A single tryptophan, the only one in the chain, lies in a loop near the N-terminus of an addiction module antidote protein from Hyphomicrobiales. Together with several helices, it forms the surface addressed here by a nanobody, whose residues are numbered sequentially along its chain. The structures and the shifts in binding that follow all come from computation, not experiment.

The target sequence is: MAIETTPWEGTELLTSDEAIQAYLEIAFEDGDTKDIAMALGNIAKAKGMTHVAKEAGITREALYKSLSEKGDPKLSTLLGVMKALGLQLTVTPAHEAA

The starting nanobody is: QVQLQESGGGLVQPGGSLRLSCAASGSISRANVMGWYRQTPGNQRELVATILGNVVIPYADSLKGRFTISRENAENTVYLQMNSLKPEDTAIYYCKYIILSFGQPSESYWGQGTQVTVSS

Computed backbone of the complex, before any changes:
Amino acid sequence: MAIETTPWEGTELLTSDEAIQAYLEIAFEDGDTKDIAMALGNIAKAKGMTHVAKEAGITREALYKSLSEKGDPKLSTLLGVMKALGLQLTVTPAHEAA
Amino acid sequence: QVQLQESGGGLVQPGGSLRLSCAASGSISRANVMGWYRQTPGNQRELVATILGNVVIPYADSLKGRFTISRENAENTVYLQMNSLKPEDTAIYYCKYIILSFGQPSESYWGQGTQVTVSS
């Protein structure tokens, strides 16, 4: 077994809308706030942090902090990032696993 | 901390099939990425396939149709189905587990490798 640290920051895998959607679905189903923020951060970096921040109506620095490992983004930040990604939140009733 | 256990390698005739498996244990998250790489002597490890959740992220176009990556999320086990094997597929196959991060370098873990030998 070997442990390796790389400069890879998640953007190399997020090359298609399908991969991005799957990543978000996992984060929202199984993750807490930290996992969701991290997923959005990696996707925002893949799409361009400056561009996503502009669409979300905040600075690049504020976006980075909100989505960092210790971040707890405001609801407005979450919705802004989702909008910048061409996504919207919907609700469904909780069900037993399909 | 993640531990990986590969299995399923061995000696096979050209045209044959093998199914490799990689079981992950320890601090496991479904939001992480698993994949397969291979290495021949004197060469760098070559990406074979990766999977995020149940979504395949294929890289090796020359392996499409012959190699298929799949995942059983409940067991944190990833498989590589290898069909129509050729002598050039002979290599050590390594499982890789990638911990996704934001703003910091990602950590990854390698398994010990499993030998696949396709004798002509």

At the outset, the binder's CDR3 runs along the target's N-terminal stretch and sets Phe102 among helical residues. CDR1 and CDR2 meet target Leu13, Ala22 and Tyr23, and binder Arg30 pairs with target Asp30. Each mutant is built on the running best and replaces it only if predicted to bind better.

If I57Y, Y59W and S108L are made, binding to the target is likely to be comparable. In CDR2, Tyr57 keeps the contact with target Leu13 and adds a hydrogen bond to its backbone, while position 59 stays out of steady contact. In CDR3, Leu108 trades the serine's hydrogen bonds with target Glu4 for packing on Thr6. Gains and losses may cancel, and the starting design stays.

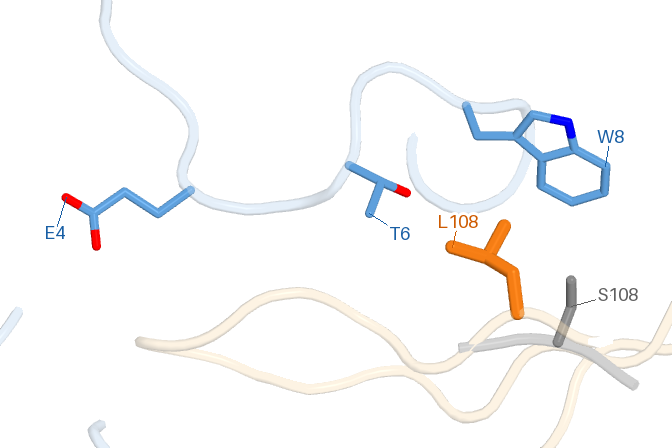
S108L beside target Glu4, Thr6 and Trp8, with the old side chain gray, the new one orange and target residues blue. Throughout, dashed lines are the polar contacts of just the one model drawn; some don't hold up in repeat predictions, and the text doesn't count them.

Following G53T, V55A and S108F, the binder is predicted to hold the target about as strongly as before. Thr53 only grazes target Ile26, and the shorter Ala55 lets go of Glu18 and Ala22. Phe108 lies against target Thr5 and Thr6 as the pose shifts. The bonds to Glu4 are again lost, which suggests that they are dispensable or easily offset.

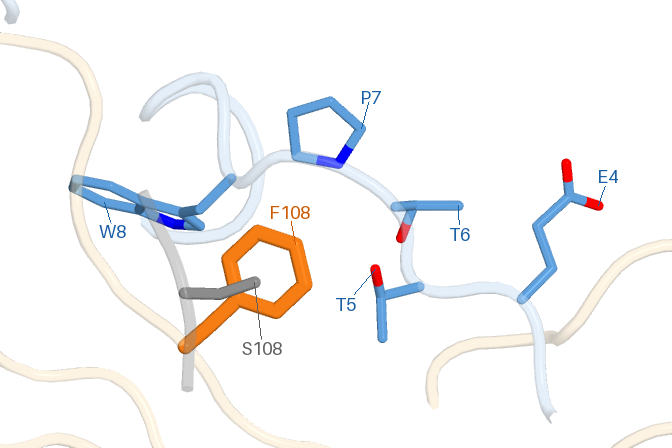
S108F with target residues Glu4 through Trp8.

After L52M, I98F and Q104Y, the binder is expected to show parity in affinity with the running best. Flexible Met52 in CDR2 reaches beyond target Tyr23 to Leu13, Ala22 and Ile26. In CDR3, Phe98 finds target Trp8, and Tyr104 has no steady partner. The pose shifts and binder Ser101 loses its backbone bond to target Asn42, perhaps offsetting the extra packing.

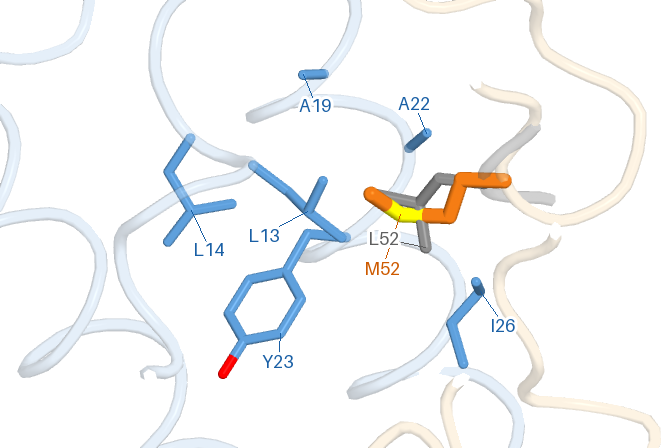
L52M among target Leu13, Ala22, Tyr23 and Ile26.

When introduced into this binder, F102L impairs predicted binding. The phenylalanine sits among target Met38, Gly41, Asn42, Lys45, Met49, Tyr64, Leu67 and Ser68. Leucine is also hydrophobic, but smaller and without a flat face, so it probably fills this space less well. The mutant's pose is too uncertain to assign contacts, and Phe102 stays.

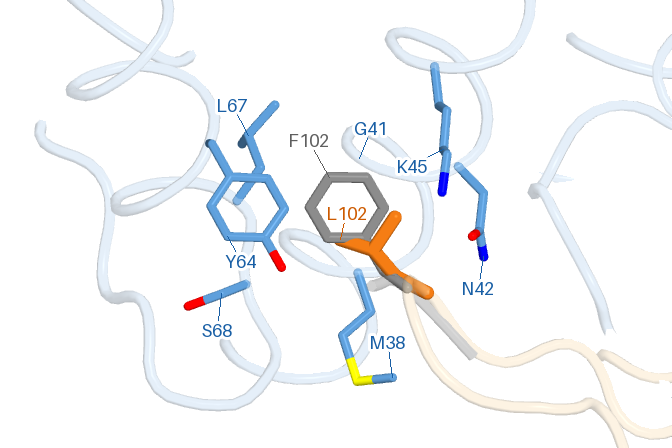
F102L with target Met38, Asn42, Lys45, Tyr64 and Leu67.

It seems that V33I and S106D, placed together in the running best, are favorable to predicted binding. In CDR1, isoleucine's extra carbon extends the contact from target Leu13 to Gly10. In CDR3, Asp106 gives up a backbone pairing with target Thr6 and only brushes Glu9, Gly10 and Thr11. Closer nonpolar packing is a plausible cause, though the two effects cannot be separated. Both changes are carried forward.

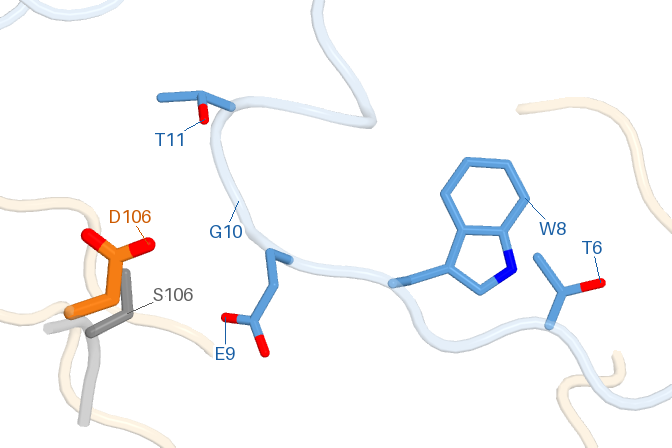
S106D near target Thr6, Trp8, Glu9, Gly10 and Thr11.

With A31L, L100F and S101R, the computed direction of binding is upward. In CDR1, Leu31 adds target Ile26, Ala27 and Asp35 to the alanine's contact with Tyr23. In CDR3, Phe100 leaves target Tyr23 but spreads over Gly10, Thr11, Leu13, Leu14 and Asn42, and its backbone bonds to Asn42. Arg101 remains peripheral. The larger hydrophobic side chains probably cover surface that was underused, and all three changes are kept.

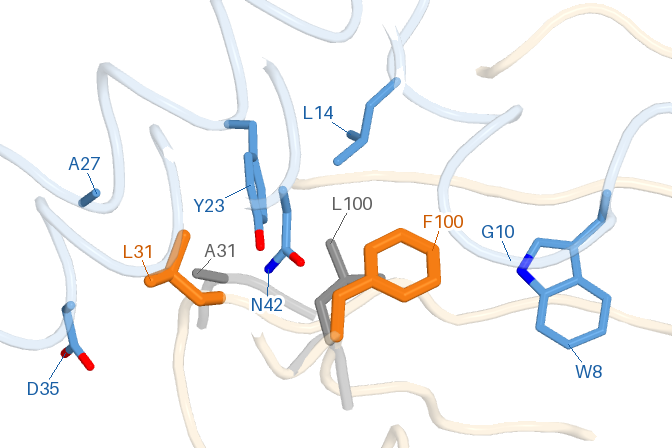
L100F and A31L with target Gly10, Leu14, Tyr23, Ala27, Asp35 and Asn42.

If L31Q and F102S are made, binding is likely to be poorer. Gln31 bonds to the backbone of target Asp35 but leaves Ile26 and Ala27. Ser102 abandons the ring's site for target Met38 and the backbone of Glu69. The pose shifts, and binder Tyr37 and Lys96 engage target Glu9, yet these polar gains apparently cannot repay the lost nonpolar packing.

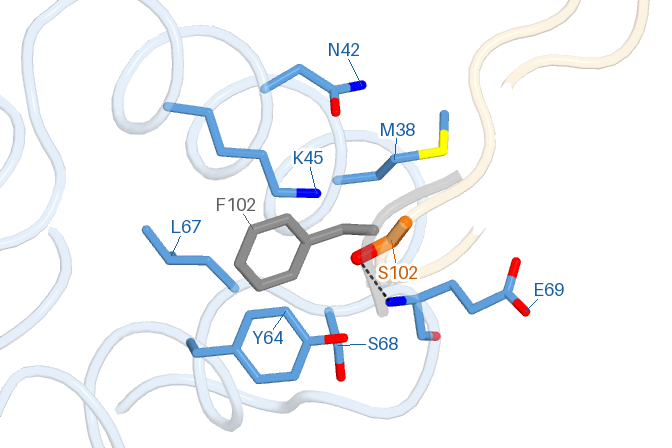
F102S with target Met38, Tyr64, Leu67, Ser68 and Glu69.

Following L52F and R101S, the binder is predicted to bind much more weakly. Phe52 adds target Ala19 and Ile26 to Ala22 and Tyr23, but binder Ile57 slips off target Leu13. Ser101 touches the target as lightly as the arginine does. A rigid ring may crowd this helix face, although the lost positive charge could also matter against an acidic target.

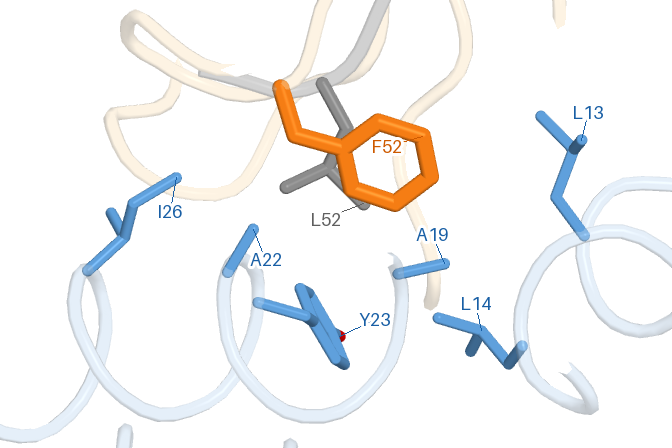
L52F against target Ala19, Ala22, Tyr23 and Ile26.

After L52V alone, the binder is expected to gain affinity over the running best. Valine still touches target Ala22 and Tyr23, and the new contacts appear elsewhere. Binder Ile33 reaches target Leu14, binder Thr50 meets Leu13, and the framework's Tyr37 bonds to Glu9. The shorter side chain seems to let its neighbors settle closer, and it is carried forward.

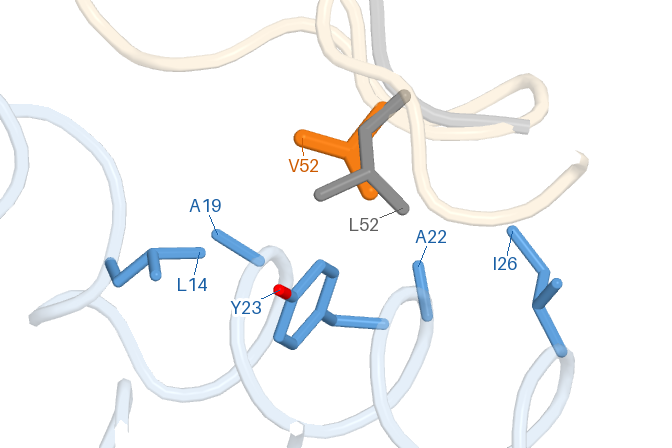
L52V beside target Leu14, Ala22 and Tyr23.

When introduced into this binder, L31G and F100S impair predicted binding. Gly31 only skims target Tyr23 and Ile26. Ser100 retains the backbone bond to target Asn42 but none of the ring's packing, and in the shifted pose binder Ile33 leaves Leu13 and Leu14. The backbone bond evidently cannot make up for stripping both hydrophobic side chains.

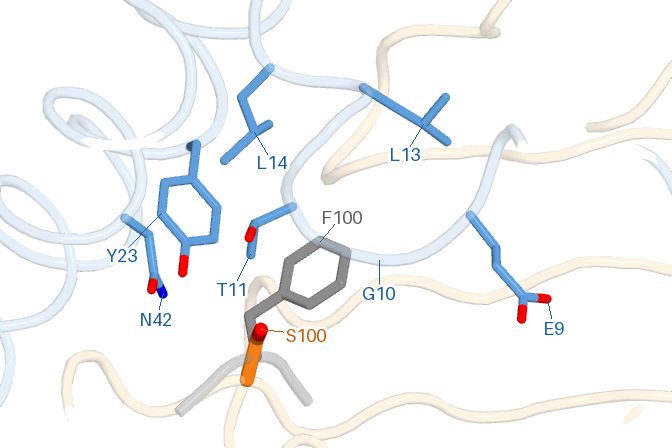
F100S with target Glu9, Gly10, Leu13, Leu14 and Asn42.

It seems that V56P and G103S are together favorable to predicted binding. Position 56 in CDR2 has no steady contact before or after. In CDR3, where glycine only grazes target Tyr64, Ser103 rests on Ser68 and bonds to the backbone of Glu69. Neighboring Phe102 gains a backbone bond to target Asn42. Either change might also stiffen its loop, and both are kept.

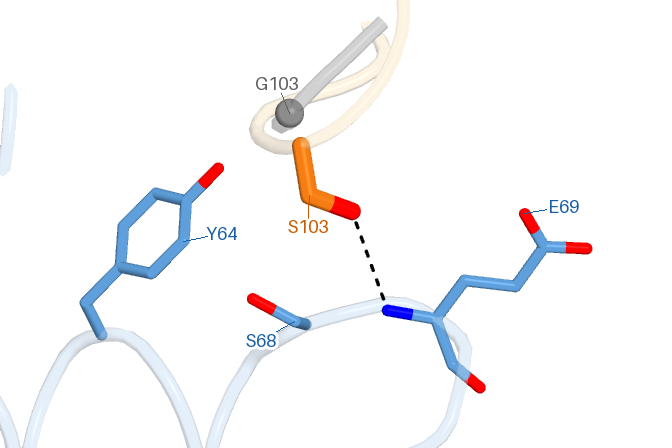
G103S near target Tyr64, Ser68 and Glu69.

For P58K, I99D and E107D, the computed trend in binding is upward. Where proline lightly touches target Ser16, Lys58 in CDR2 lies against Glu12. A positive side chain suits that acidic neighbor, although no salt bridge is modelled. Positions 99 and 107 in CDR3 stay out of steady contact, so the contacts explain little of the gain. This mutant becomes the running best.

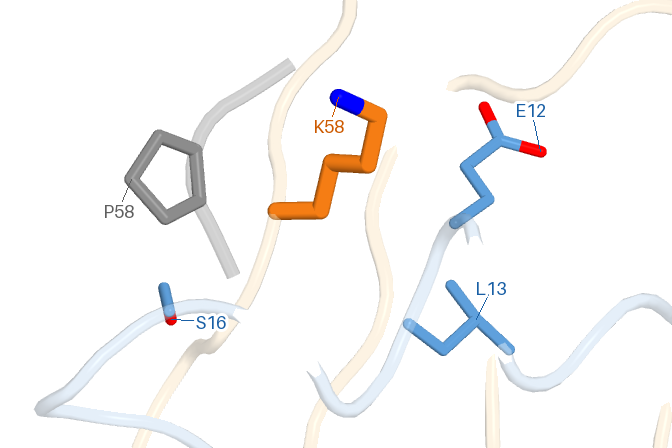
P58K with target Glu12, Leu13 and Ser16.

If I33V and F100L are made, binding is likely to be far poorer. Both restore starting residues. Val33 loses target Leu14, while Leu100 keeps Trp8 but turns from Glu9, Gly10, Leu13 and Leu14 toward Tyr23. Binder Tyr37 and Thr50 also lose their partners, suggesting that the larger pair supports a shared network around the target's loop.

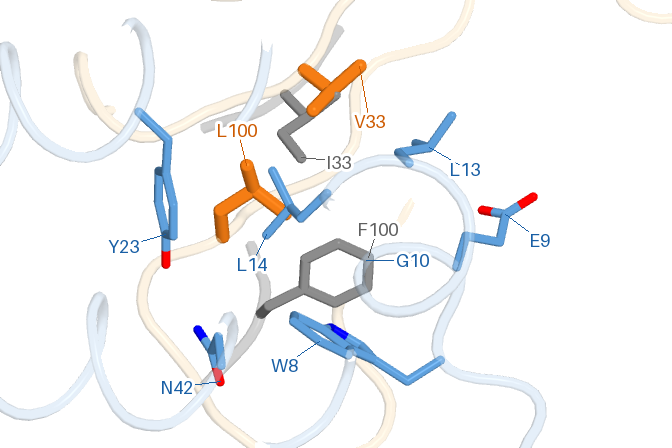
F100L and I33V with target Trp8, Leu13, Leu14, Tyr23 and Asn42.

Following V52L and F100E, the binder is predicted to bind far more weakly. Leu52 adds target Ile26, but binder Ile33 loses Leu14. Glu100 keeps only the packing on target Gly10 and bonds to the backbone of Thr11. A carboxylate is probably ill suited to a spot lined by leucines and close to acidic Glu9, and the return to leucine undoes an earlier predicted gain.

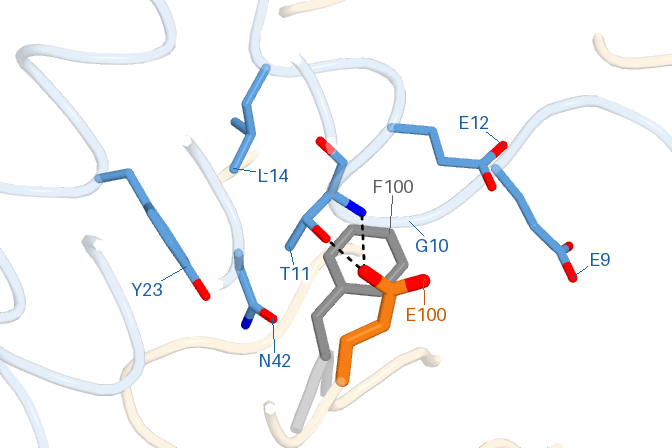
F100E near target Glu9, Gly10, Thr11 and Leu14.

After V52F and S103Y, the binder is expected to show a large loss in affinity. Phe52 gives up target Ala22 and picks up Leu13 and Ile26. Tyr103 lies on target Asn42 and Lys45, away from the serine's partners Tyr64 and Ser68. The pose shifts and binder Ile33, Val55 and Ile57 all shed contacts, as though the added bulk cannot be accommodated.

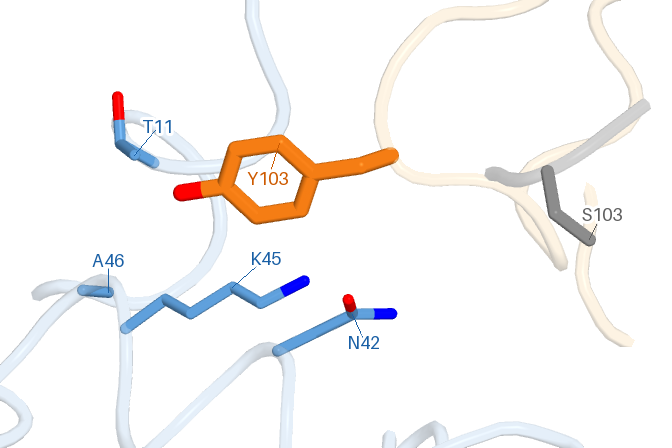
S103Y near target Asn42 and Lys45, with the old binder laid onto the new pose.

When introduced into this binder, K96N severely impairs predicted binding. Lys96, at the base of CDR3, forms a salt bridge with target Glu9, whereas the shorter, neutral asparagine makes no steady contact. Binder Tyr37 also loses Glu9, and Phe100 loses target Trp8. Since this is the only change, the lysine matters, probably because its charge pair secures the surrounding contacts.

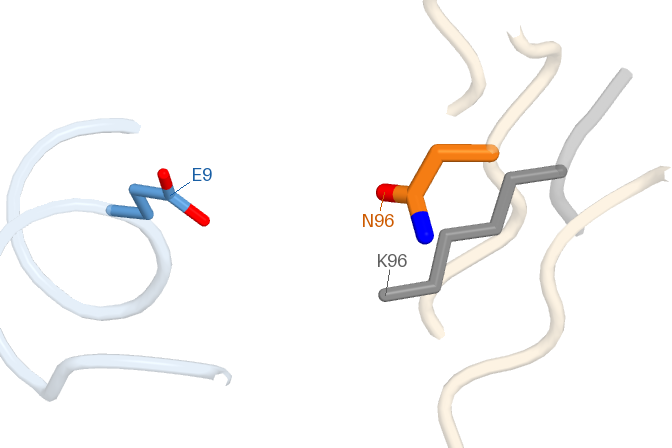
K96N opposite target Glu9.

It seems that F102Y and S103R, placed in the running best, are strongly unfavorable to predicted binding. Tyr102 leaves the helical site altogether and lies on target Trp8. Arg103 forms a salt bridge with target Glu69, but the pose shifts and binder Phe100 loses Glu9 and Leu13. The site may have no room for a hydroxyl, though the arginine could share responsibility.

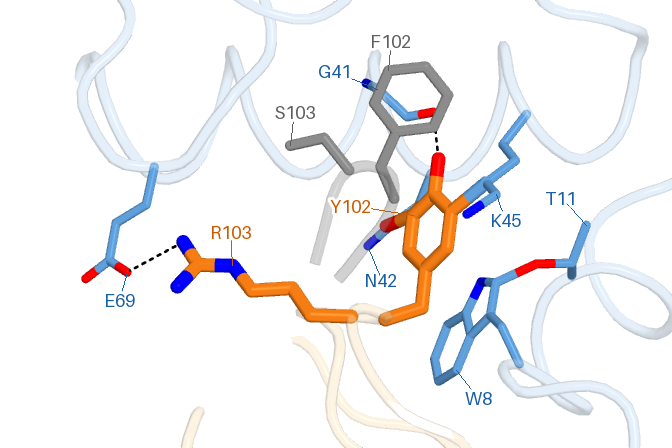
F102Y and S103R with target Trp8, Asn42, Lys45 and Glu69, the old binder laid onto the new pose.

With I33L, R101W and D106F, computed binding moves sharply downward. Leu33, branched differently from isoleucine, misses target Leu14. Trp101 gains packing on target Met38 and Glu69, and Phe106 replaces a hydrogen bond to Trp8 with packing. The pose shifts, pulling binder Val52 off target Ala22 and Phe100 off Glu9 and Leu13. New contacts at the rim appear to come at the center's expense.

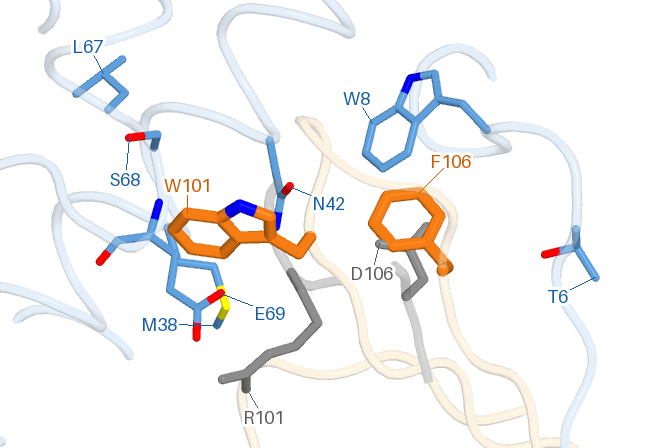
R101W and D106F with target Trp8, Met38 and Glu69.

If F100Y and F102Y are made, binding is likely to be much poorer. Each adds just a hydroxyl, yet both rings relocate. Tyr100 leaves the target's leucines for Met38 and a hydrogen bond to Asp35, and Tyr102 again lies on target Trp8. Burying a hydroxyl without a partner is costly, which may explain the moves.

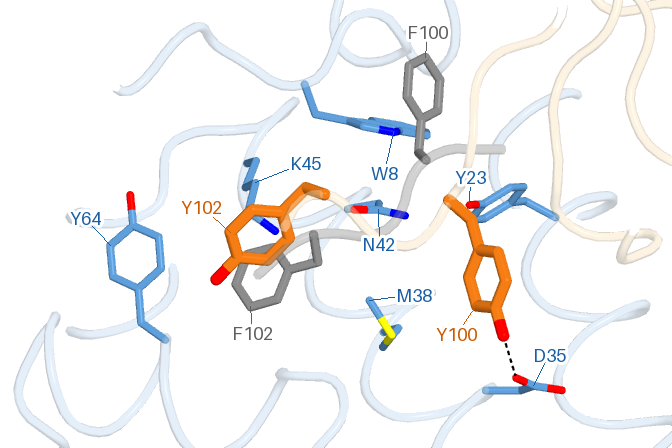
F100Y and F102Y with target Trp8, Asp35, Met38, Asn42 and Tyr64.

The best design overall carries A31L, V33I, L52V, V56P, P58K, I99D, L100F, S101R, G103S, S106D and E107D. It is predicted to bind far better than the start, with a confidently modelled interface.

Its sequence is: QVQLQESGGGLVQPGGSLRLSCAASGSISRLNIMGWYRQTPGNQRELVATIVGNVPIKYADSLKGRFTISRENAENTVYLQMNSLKPEDTAIYYCKYIDFRFSQPDDSYWGQGTQVTVSS

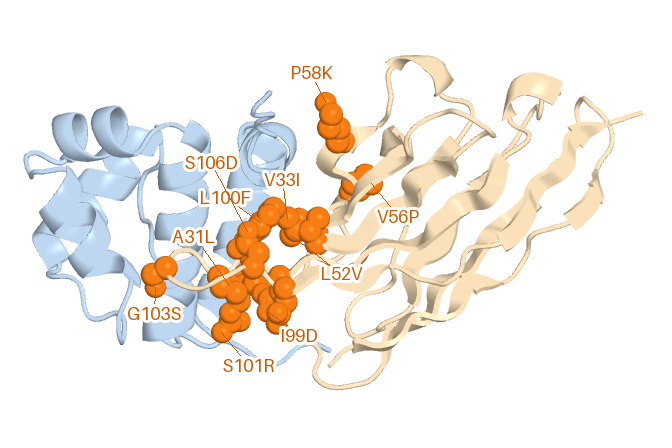
The whole final complex, with the target pale blue, the binder pale orange and side chains that differ from the start as orange spheres.

For this target, the predictions favor two phenylalanines in CDR3. Binder Phe100 covers target Trp8, Leu13 and Leu14, Phe102 sits among Met49, Tyr64 and Leu67, and both backbones bond to Asn42. Around them, the preferred binder residues are aliphatic and closely sized: Leu31 on target Tyr23 and Ile26, Ile33 on the two leucines, and a compact Val52 on Ala22. Target Glu9 calls for a long positive side chain at binder position 96, supported by Tyr37. At the edges, the favored design pairs Arg30 with target Glu29 and Asp30, and keeps small polar residues at 103 and 106.

The predictions argue against losing the lysine at 96 or shrinking the ring at 102. With less certainty, since these changes come in combination, they also disfavor smaller or more polar residues at 100, tyrosine at 102, phenylalanine at 52 and bulk at 103. An added contact is a poor bargain here when it displaces the central ones.